The target was Suppressor of fused domain protein from Actinomycetes, possibly just one domain of it.

Target sequence: MADFPPCDDVCGALEEHVRRFFGGRELEAFTWSAGPVLDQNPHFRVLRVRPKTRGGVWTYLSIGGWAATEGENHGLEFVLCTESADPRAVELLAMTAHYHRGGKLGLGHTVPIGEPWLPGSACDHLLVSLPYPFGPDLQTCHVGDRHVDFLWLLPITEAERAFKVASGLEALESRFDQVGLRYWQPGRPSAVRSDGRPEARSKDRM

Starting nanobody, numbered sequentially like the target: DVQLQESGGGLVQAGGSLRLSCAASGSLSSFKRKGWWRQAPGKEREFVARIDKDGKITLADSVKGRFTISIDSAENTLALQMNRLKPEDTAVYYCFAAGSSLYWGQGTQVTVSS

Backbone model:
Amino acid sequence: MADFPPCDDVCGALEEHVRRFFGGRELEAFTWSAGPVLDQNPHFRVLRVRPKTRGGVWTYLSIGGWAATEGENHGLEFVLCTESADPRAVELLAMTAHYHRGGKLGLGHTVPIGEPWLPGSACDHLLVSLPYPFGPDLQTCHVGDRHVDFLWLLPITEAERAFKVASGLEALESRFDQVGLRYWQPGRPSAVRSDGRPEARSKDRM
Amino acid sequence: DVQLQESGGGLVQAGGSLRLSCAASGSLSSFKRKGWWRQAPGKEREFVARIDKDGKITLADSVKGRFTISIDSAENTLALQMNRLKPEDTAVYYCFAAGSSLYWGQGTQVTVSS
């Protein structure tokens, strides 16, 4: 039998960390009985956090994405927010964890979804971002000598992805911050225009 | 790691001003982004102001024209000047610095009475 990392201990510590951060909130765990998500990490699951108030933001967190880099001291988990409870968010976190296993995601990377992240949305990519909305206490969990960071998955449009490629992550995030992006809303407008936004690409040709 | 400490919060009447300050234990100039977020009771944390490594400033539309962000590299401090304060500005204000990781202060309370 090949050495199996102590995944249960790490996943357990991560879940405890999340539950501590969201103390007083209702959490539900989503697990798999079969499928490719379990091939690398049989303890993979998603936690869903109910908003504190009616009409608030739902938060979904992966537990088990860290295993993609289990031979290193550093691992990643992912956080996704929605306007309403939707099992699609659970699927998106599993998809992202699988993508991370193959491609090793990091800050500023994008994950193509191939369709809108939720019905009616123009957002068809996920941007890996620092977890600004959550403050310091969620971001990093220490498990022994291992650091596990929770990074924020931000649904973005193709126009926003293209703008990031042309103008950089900081430029895109400045647009998001300036407008107070409602990142949990599937129907949100794009923060960038699709027409002459390649004006940064025009400057790149100078 | 950097340690951040906010000061200057307090109670002020609508239309008044406050200046928040953020002292850092390490060089703020080395971080790509530093600034302020705030959190009102029962609301999600929201962006207020940022200054980037190249000196570019970004302000949330809700505070543009009223708030000014600055950095004093010699004193290694970040400041937020808040003018024409409104009750809607009531929140805990958090200083942050970001690069490959995100660092926060503990927050300072600003309360604007009507």
């Amino acid at each position: 039998m090949a050495d199996f990392p102590p995944c249960d201990d790490v996943c357990g510590a991560l879940e405890e960390h999340v539950r501590r951060f969201f103390g007083g909130r209702e959490l539900e765990a989503f697990t798999w009985s079969a499928g490719p998500v379990l091939d690398q990490n049989p303890h993979f699951r998603v936690l869903r956090v109910r908003p504190k108030t009616r009409g608030g933001v739902w938060t979904y967190l992966s537990i088990g994405g860290w295993a993609a880099t289990e031979g290193e001291n550093h691992g990643l988990e992912f956080v996704l927010c929605t306007e309403s409870a939707d099992p699609r968010a659970v699927e998106l976190l599993a998809m992202t964890a699988h993508y991370h296993r193959g491609g090793k995601l990091g800050l500023g990377h994008t994950v193509p979804i191939g369709e809108p992240w939720l019905p009616g949305s123009a957002c068809d990519h996920l941007l890996v971002s620092l977890p600004y909305p959550f403050g310091p206490d969620l971001q990093t969990c220490h498990v022994g000598d291992r650091h596990v960071d929770f990074l924020w998955l931000l649904p973005i449009t193709e126009a926003e992805r293209a703008f990031k490629v042309a103008s950089g992550l900081e430029a895109l995030e400045s647009r998001f911050d300036q407008v107070g992006l409602r990142y949990w809303q599937p129907g949100r407008p794009s923060a960038v225009r699709s027409d002459g936004r390649p004006e940064a690409r025009s400057k790149d040709r100078m | 790691d950097v340690q951040l400490q906010e000061s200057g919060g307090g109670l002020v009447q609508a239309g008044g001003s406050l200046r928040l300050s953020c002292a850092a234990s390490g060089s703020l100039s080395s971080f790509k982004r530093k600034g302020w977020w705030r959190q009102a009771p029962g609301k999600e944390r929201e962006f207020v102001a940022r200054i980037d490594k190249d000196g570019k400033i970004t302000l949330a539309d809700s505070v543009k024209g009223r708030f000014t962000i600055s950095i004093d590299s010699a004193e290694n401090t970040l400041a937020l000047q808040m003018n024409r304060l409104k009750p809607e500005d009531t929140a805990v204000y958090y200083c942050f610095a970001a690069g490959s990781s995100l660092y926060w202060g503990q927050g300072t309370q600003v309360t604007v009475s009507s």

All structures and binding effects described here were predicted by computer, and none was measured at the bench.

The first step gave the binder lysine in place of Arg33 and aspartate in place of Ser101, and predicted affinity rose. In CDR1, lysine kept the salt bridge to the target's Glu173 but lost arginine's hydrogen bond to Tyr132. In CDR3, the aspartate sat near a like charge, the target's Asp149. Neither explained the gain, though the binder's Leu102 did pick up contact with target Gln139. This design became the parent.

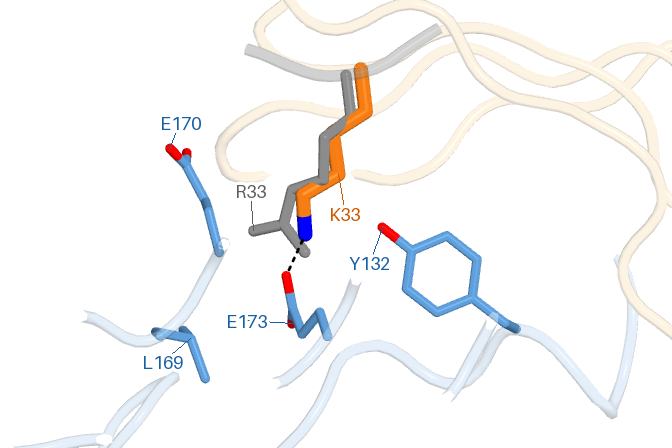
Lysine in place of Arg33 near target Tyr132 and Glu173, with the old side chain gray, the new one orange and target residues blue. Only one of the repeated predictions is pictured each time, with dashes for its possible hydrogen bonds; the text counts only contacts that most of the models share.

Next came tyrosine in place of Phe96 and arginine in place of Asp101, and the modelled interface improved. Both rings at 96 lay against the target's Tyr132. Arginine, however, turned a likely repulsion from target Asp149 into a salt bridge and hydrogen-bonded to Thr140, which made it the more plausible contributor. Both changes were carried forward.

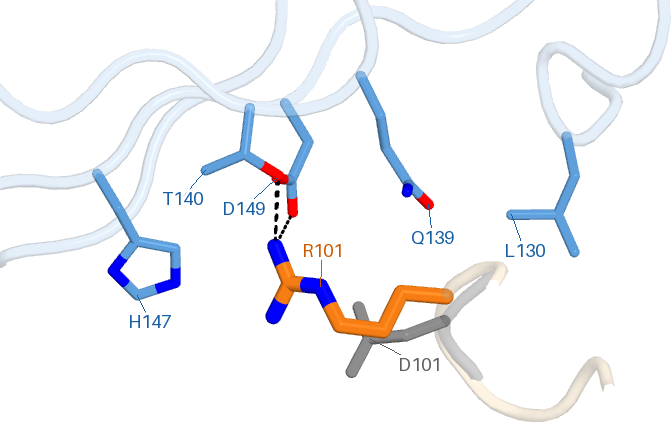
Arginine in place of Asp101, with target Thr140 and Asp149.

With leucine in place of Arg101 and methionine in place of Leu102, the design ranked far lower. Methionine preserved the contacts with the target's Leu130, Pro131 and Tyr132, and the backbone hydrogen bond to Gln139. Leucine at 101 rested against Gln139 but had no polar group to offer Thr140 or Asp149, probably the greater cost. The parent stayed.

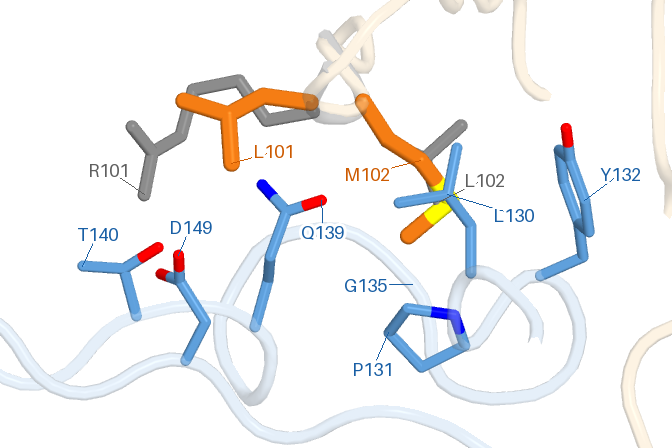
Leucine in place of Arg101 and methionine in place of Leu102, near target Tyr132, Gln139 and Asp149.

Isoleucine in place of Tyr96, together with alanine in place of Arg101, made the modelled interaction much weaker. Isoleucine only grazed the target's Tyr132, and alanine gave up both the hydrogen bond and the salt bridge. Farther off, the binder's framework lost hold too, Glu44 leaving target Val57 and Asp61 leaving Gln178.

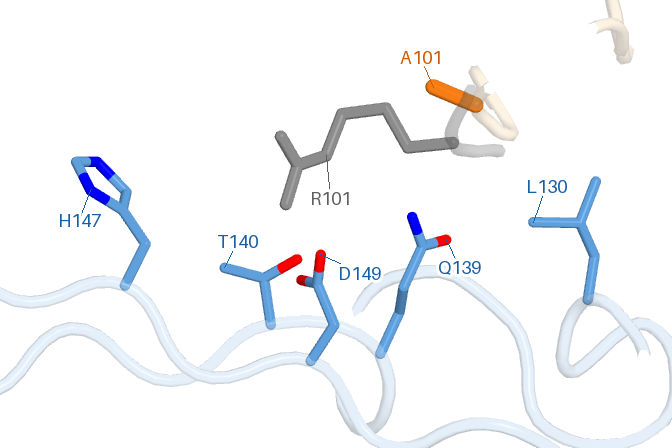
Alanine in place of Arg101, with target Thr140 and Asp149.

Asparagine in place of Ala98 and arginine in place of Leu102 were predicted to be very damaging. The binder could no longer be placed reliably, so there were no new contacts to read. Both original residues had faced the target's Leu130 and Tyr132, and polar or charged groups may have suited that hydrophobic surface poorly.

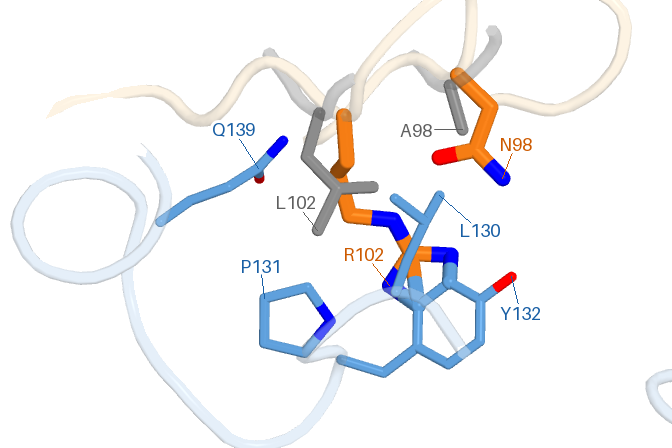
Asparagine in place of Ala98 and arginine in place of Leu102, with target Leu130 and Tyr132.

The following step combined tyrosine in place of Lys32, threonine in place of Lys56 and valine in place of Leu102. Predicted affinity fell. The tyrosine gained contact with the target's Glu170, while the threonine lost a faint touch on Ser174. Valine, a carbon shorter than leucine, no longer reached target Pro131, which may have mattered, although no change was tested alone.

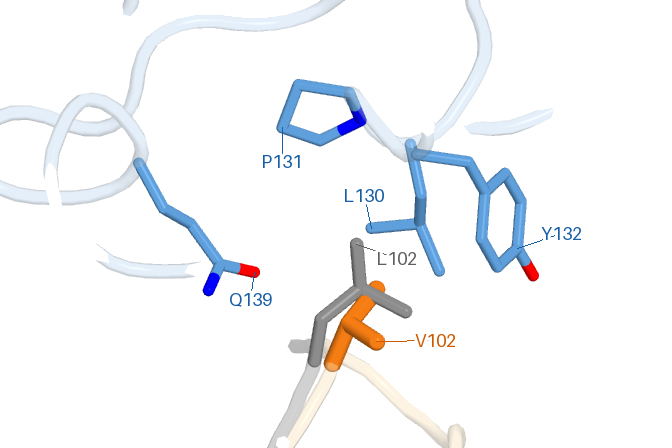
Valine in place of Leu102, with target Leu130, Pro131 and Tyr132.

When the binder took arginine in place of Lys33 and aspartate in place of Arg50, the modelled interface deteriorated. Arg33 bridged to the target's Glu173 and Asp177 alike. But position 50, in CDR2, exchanged its bonds to target Ser174 and Asp177 for a negative charge beside Asp177, and the binder's Asp61 let go of Gln178. An acid facing this acidic helix was the likely liability.

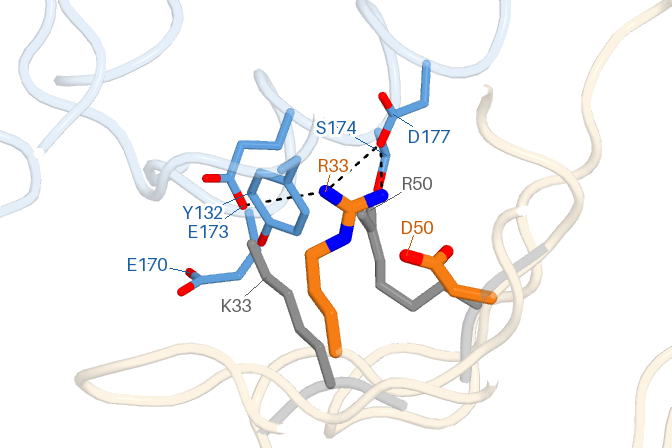
Arginine in place of Lys33 and aspartate in place of Arg50, near target Glu173, Ser174 and Asp177.

Proline in place of Gly99 and glycine in place of Ser100 ranked far below the parent. The original residues had merely brushed the target's Leu107 and Leu130; the new glycine still did, and the proline made no lasting contact. Such small differences hardly accounted for the drop. Perhaps shifting the flexible and rigid points of CDR3 disturbed its shape.

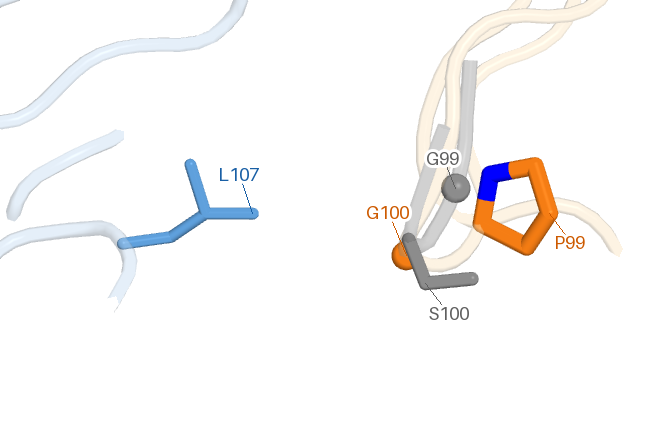
Proline in place of Gly99 and glycine in place of Ser100, with target Leu107.

Then came proline in place of Tyr96 and valine in place of Ala98, and predicted affinity fell sharply. Valine sat more snugly against the target's Leu130 and Tyr132 than alanine had, but proline lost touch with Tyr132, and the binder's Asp61 again left Gln178. Both steps that removed the ring at 96 had now fared badly, suggesting that it mattered.

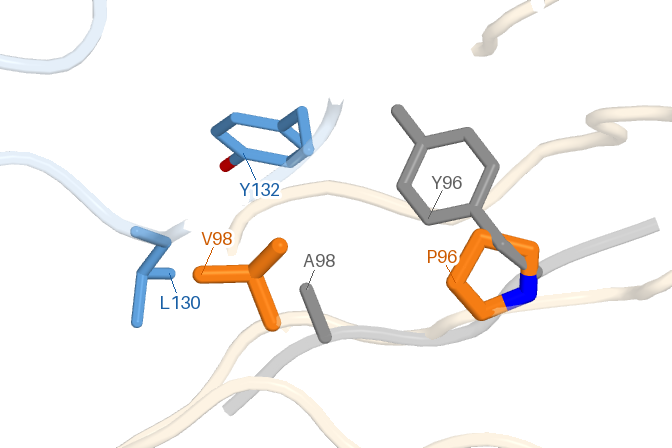
Proline in place of Tyr96 and valine in place of Ala98, with target Leu130 and Tyr132.

Glycine in place of Arg50 and isoleucine in place of Gly99 were predicted to be tolerated, ranking about level with the parent, which was retained. Isoleucine, like the glycine it replaced, only skimmed the target. Position 50 lost its bonds to target Ser174 and Asp177, and the binder's Thr58 lost its hydrogen bond to Ser174. However, the binder's Lys33 now paired with Asp177, possibly making up the difference.

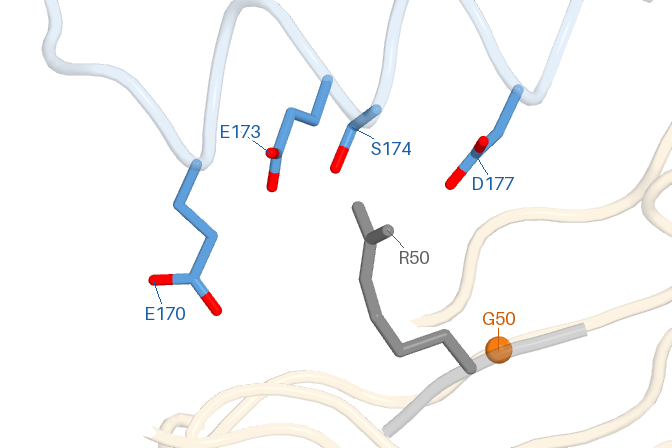
Glycine in place of Arg50, with target Ser174 and Asp177.

Serine in place of Asp52, valine in place of Leu59 and isoleucine in place of Leu102 together made the modelled interaction stronger. In CDR2, Asp52 had sat close to the target's Glu170, and serine replaced that like-charge encounter with a hydrogen bond. Position 59 remained marginal. Isoleucine kept all of leucine's contacts and added packing against target Gln139. Relief of repulsion and a closer fit may both have helped, and all three changes entered the parent.

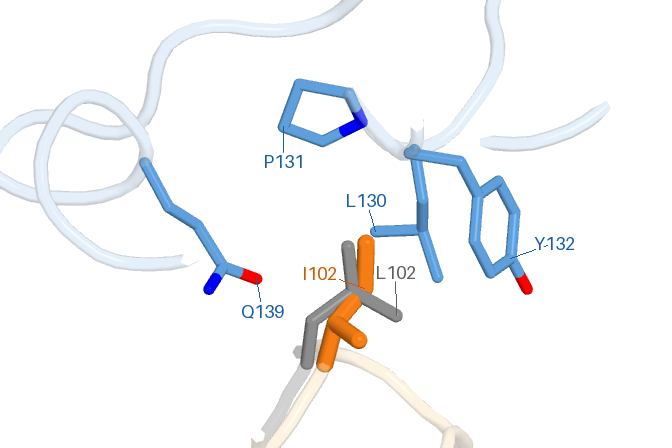
Isoleucine in place of Leu102, with target Leu130, Pro131, Tyr132 and Gln139.

Leucine in place of Val59 and serine in place of Arg101 brought a steep fall in predicted affinity. Either residue at 59 scarcely met the target's Gln178. In this parent, Arg101 lay along target Gln139 and hydrogen-bonded to Thr140, though it no longer showed the bridge to Asp149. Serine seemed too short to do that work.

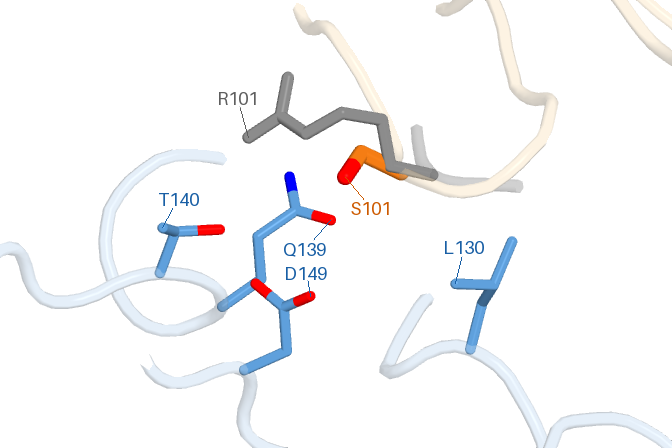
Serine in place of Arg101, with target Gln139 and Thr140.

With alanine in place of Ser100 and methionine in place of Arg101, the modelled interface deteriorated badly. Position 100 stayed at the fringe of the site. Methionine was long, but it settled against the target's His147, abandoning Gln139 and Thr140. Length without a good hydrogen-bond donor was apparently not enough.

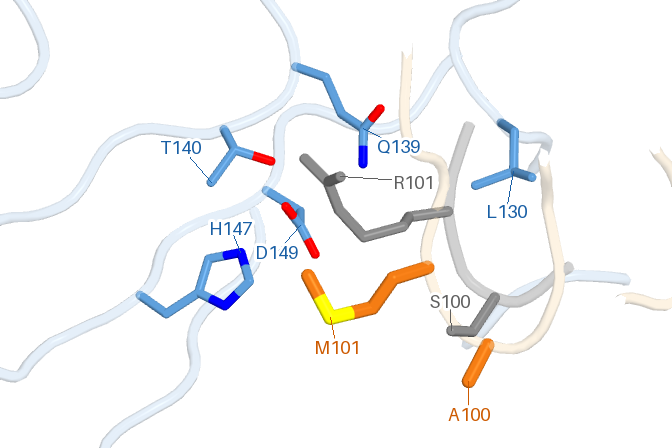
Alanine in place of Ser100 and methionine in place of Arg101, near target Gln139, Thr140 and His147.

Threonine in place of Ser100 and glutamine in place of Arg101 also ranked much lower. Threonine made only glancing contact with the target's Leu107 and Leu130. Glutamine could donate hydrogen bonds in principle, yet it only brushed target Gln139 and Thr140. Arginine's combination of reach and positive charge seemed to be what this spot favored.

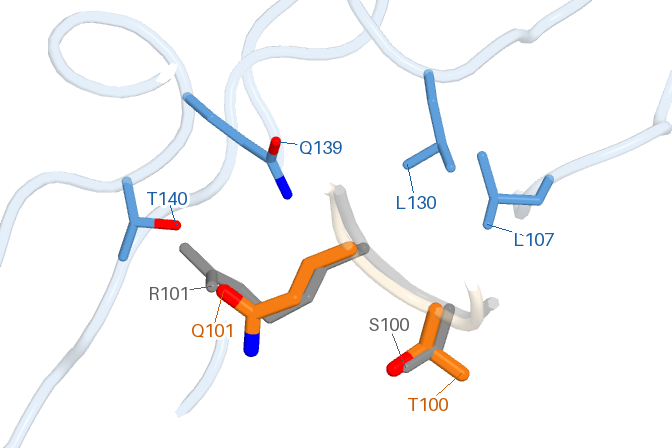
Threonine in place of Ser100 and glutamine in place of Arg101, near target Leu130, Gln139 and Thr140.

Another step put tyrosine in place of Gly99 and glutamine in place of Ile102, and the modelled interaction became far weaker. The tyrosine found almost nothing to touch. Glutamine gained hydrogen bonds to the target's backbone at Pro131 and Gly135 but lost the packing against Leu130. Those bonds may not have repaid the cost of burying an amide, or the bulky ring may have strained the loop.

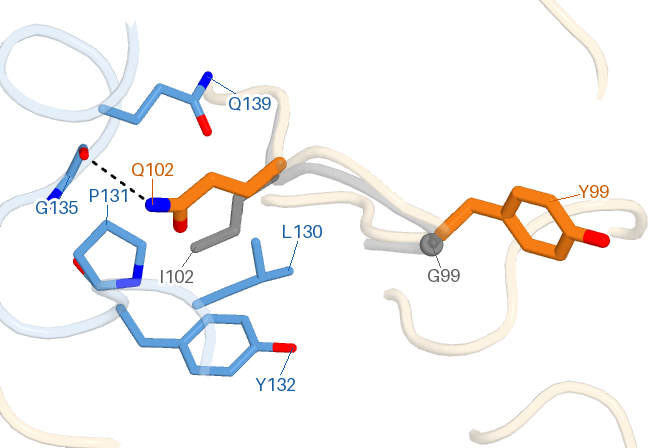
Tyrosine in place of Gly99 and glutamine in place of Ile102, near target Leu130, Pro131 and Gly135.

Glutamate in place of Lys32 and tyrosine in place of Arg50 were predicted to be advantageous. Neither residue at 32 held any steady contact. Arg50 had been forming salt bridges with the target's Glu170 and Asp177; tyrosine instead lay across Glu170, Ser174 and Asp177 and hydrogen-bonded to Glu170, which the binder's Ser52 released. Meanwhile the binder's Lys33 gained a bridge to Asp177 and contact with Tyr132. The ring probably covered the helix better while lysine took over some charge pairing. This became the new parent.

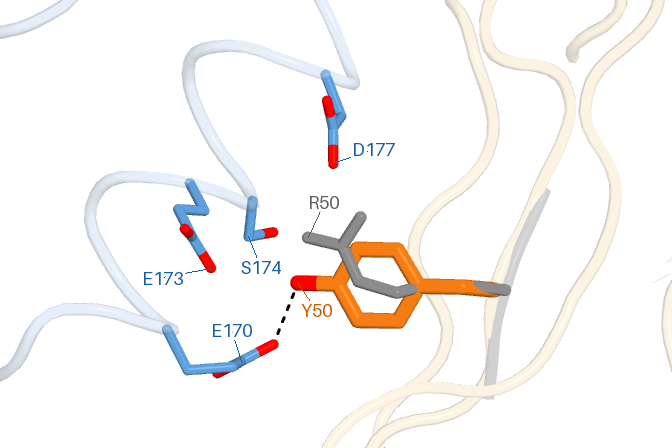
Tyrosine in place of Arg50, with target Glu170, Ser174 and Asp177.

Arginine in place of Tyr50, paired with valine in place of Ile102, was predicted to be highly damaging. Arginine recovered its salt bridges, but the ring's packing was gone, and the binder's Lys33 traded target Tyr132 and Asp177 for Glu170. Valine once more fell short of target Pro131. Either loss could have contributed, and the salt bridges did not make up for them.

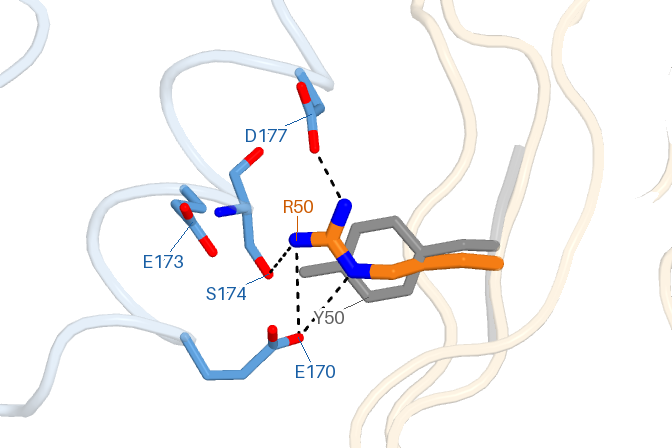
Arginine in place of Tyr50, with target Glu170, Ser174 and Asp177.

With tyrosine in place of Arg101 and histidine in place of Ile102, the design ranked far lower. No trustworthy binding arrangement emerged, so contacts could not explain the result. The parent had relied on these positions to engage the target's Leu130 to Tyr132, Gln139 and Thr140, and two rigid rings may have been hard to accommodate there.

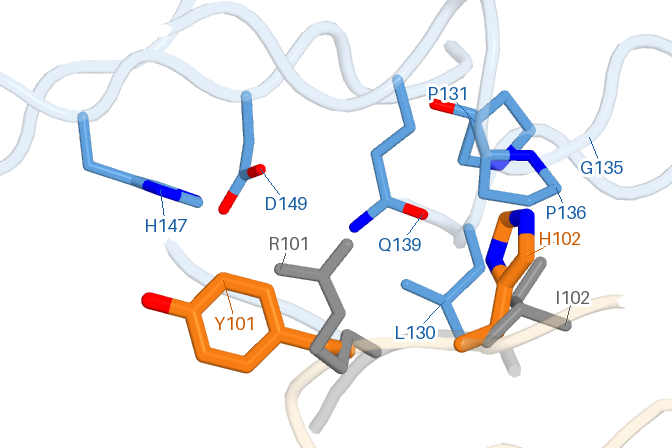
Tyrosine in place of Arg101 and histidine in place of Ile102, near target Leu130, Pro131 and Gln139.

The best design was therefore the parent that had acquired Glu32 and Tyr50, and that also carried Lys33, Ser52, Val59, Tyr96, Arg101 and Ile102. It ranked far higher than the starting nanobody, with a confidently predicted interface.

Its sequence: DVQLQESGGGLVQAGGSLRLSCAASGSLSSFEKKGWWRQAPGKEREFVAYISKDGKITVADSVKGRFTISIDSAENTLALQMNRLKPEDTAVYYCYAAGSRIYWGQGTQVTVSS

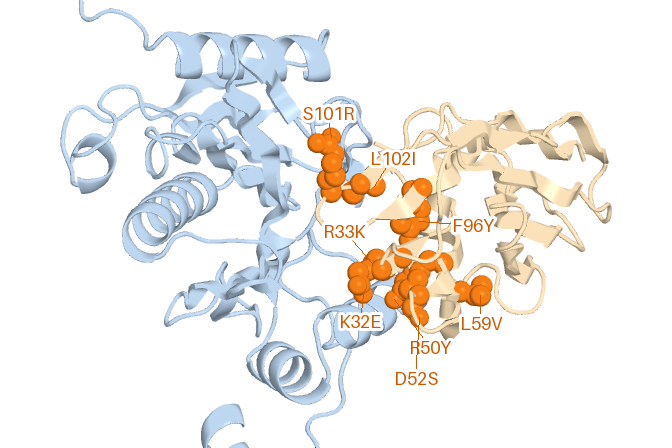
The final complex, target pale blue and binder pale orange, with side chains that differ from the start as orange spheres.

What did this target want? The predictions favored a hydrophobic enclosure for its Tyr132, built from the binder's Trp37, Trp104, a small Ala98, an aromatic ring at 96 and isoleucine at 102, which also reached target Leu130 and Pro131. Next door, they favored arginine at binder position 101, meeting target Gln139 and Thr140. Along the target's acidic helix, they favored the binder's Lys33 for salt bridges to Glu173 and Asp177, Tyr50 for coverage and a neutral residue at 52. The binder's Arg45, Phe47, Thr58 and Asp61, never varied, completed the interface.

The predictions argued against acids at binder positions 50 and 52, proline in CDR3, losing the ring at 96 or the arginine at 101, and shorter or polar side chains at 102. Since changes always came in groups, each preference remained an inference.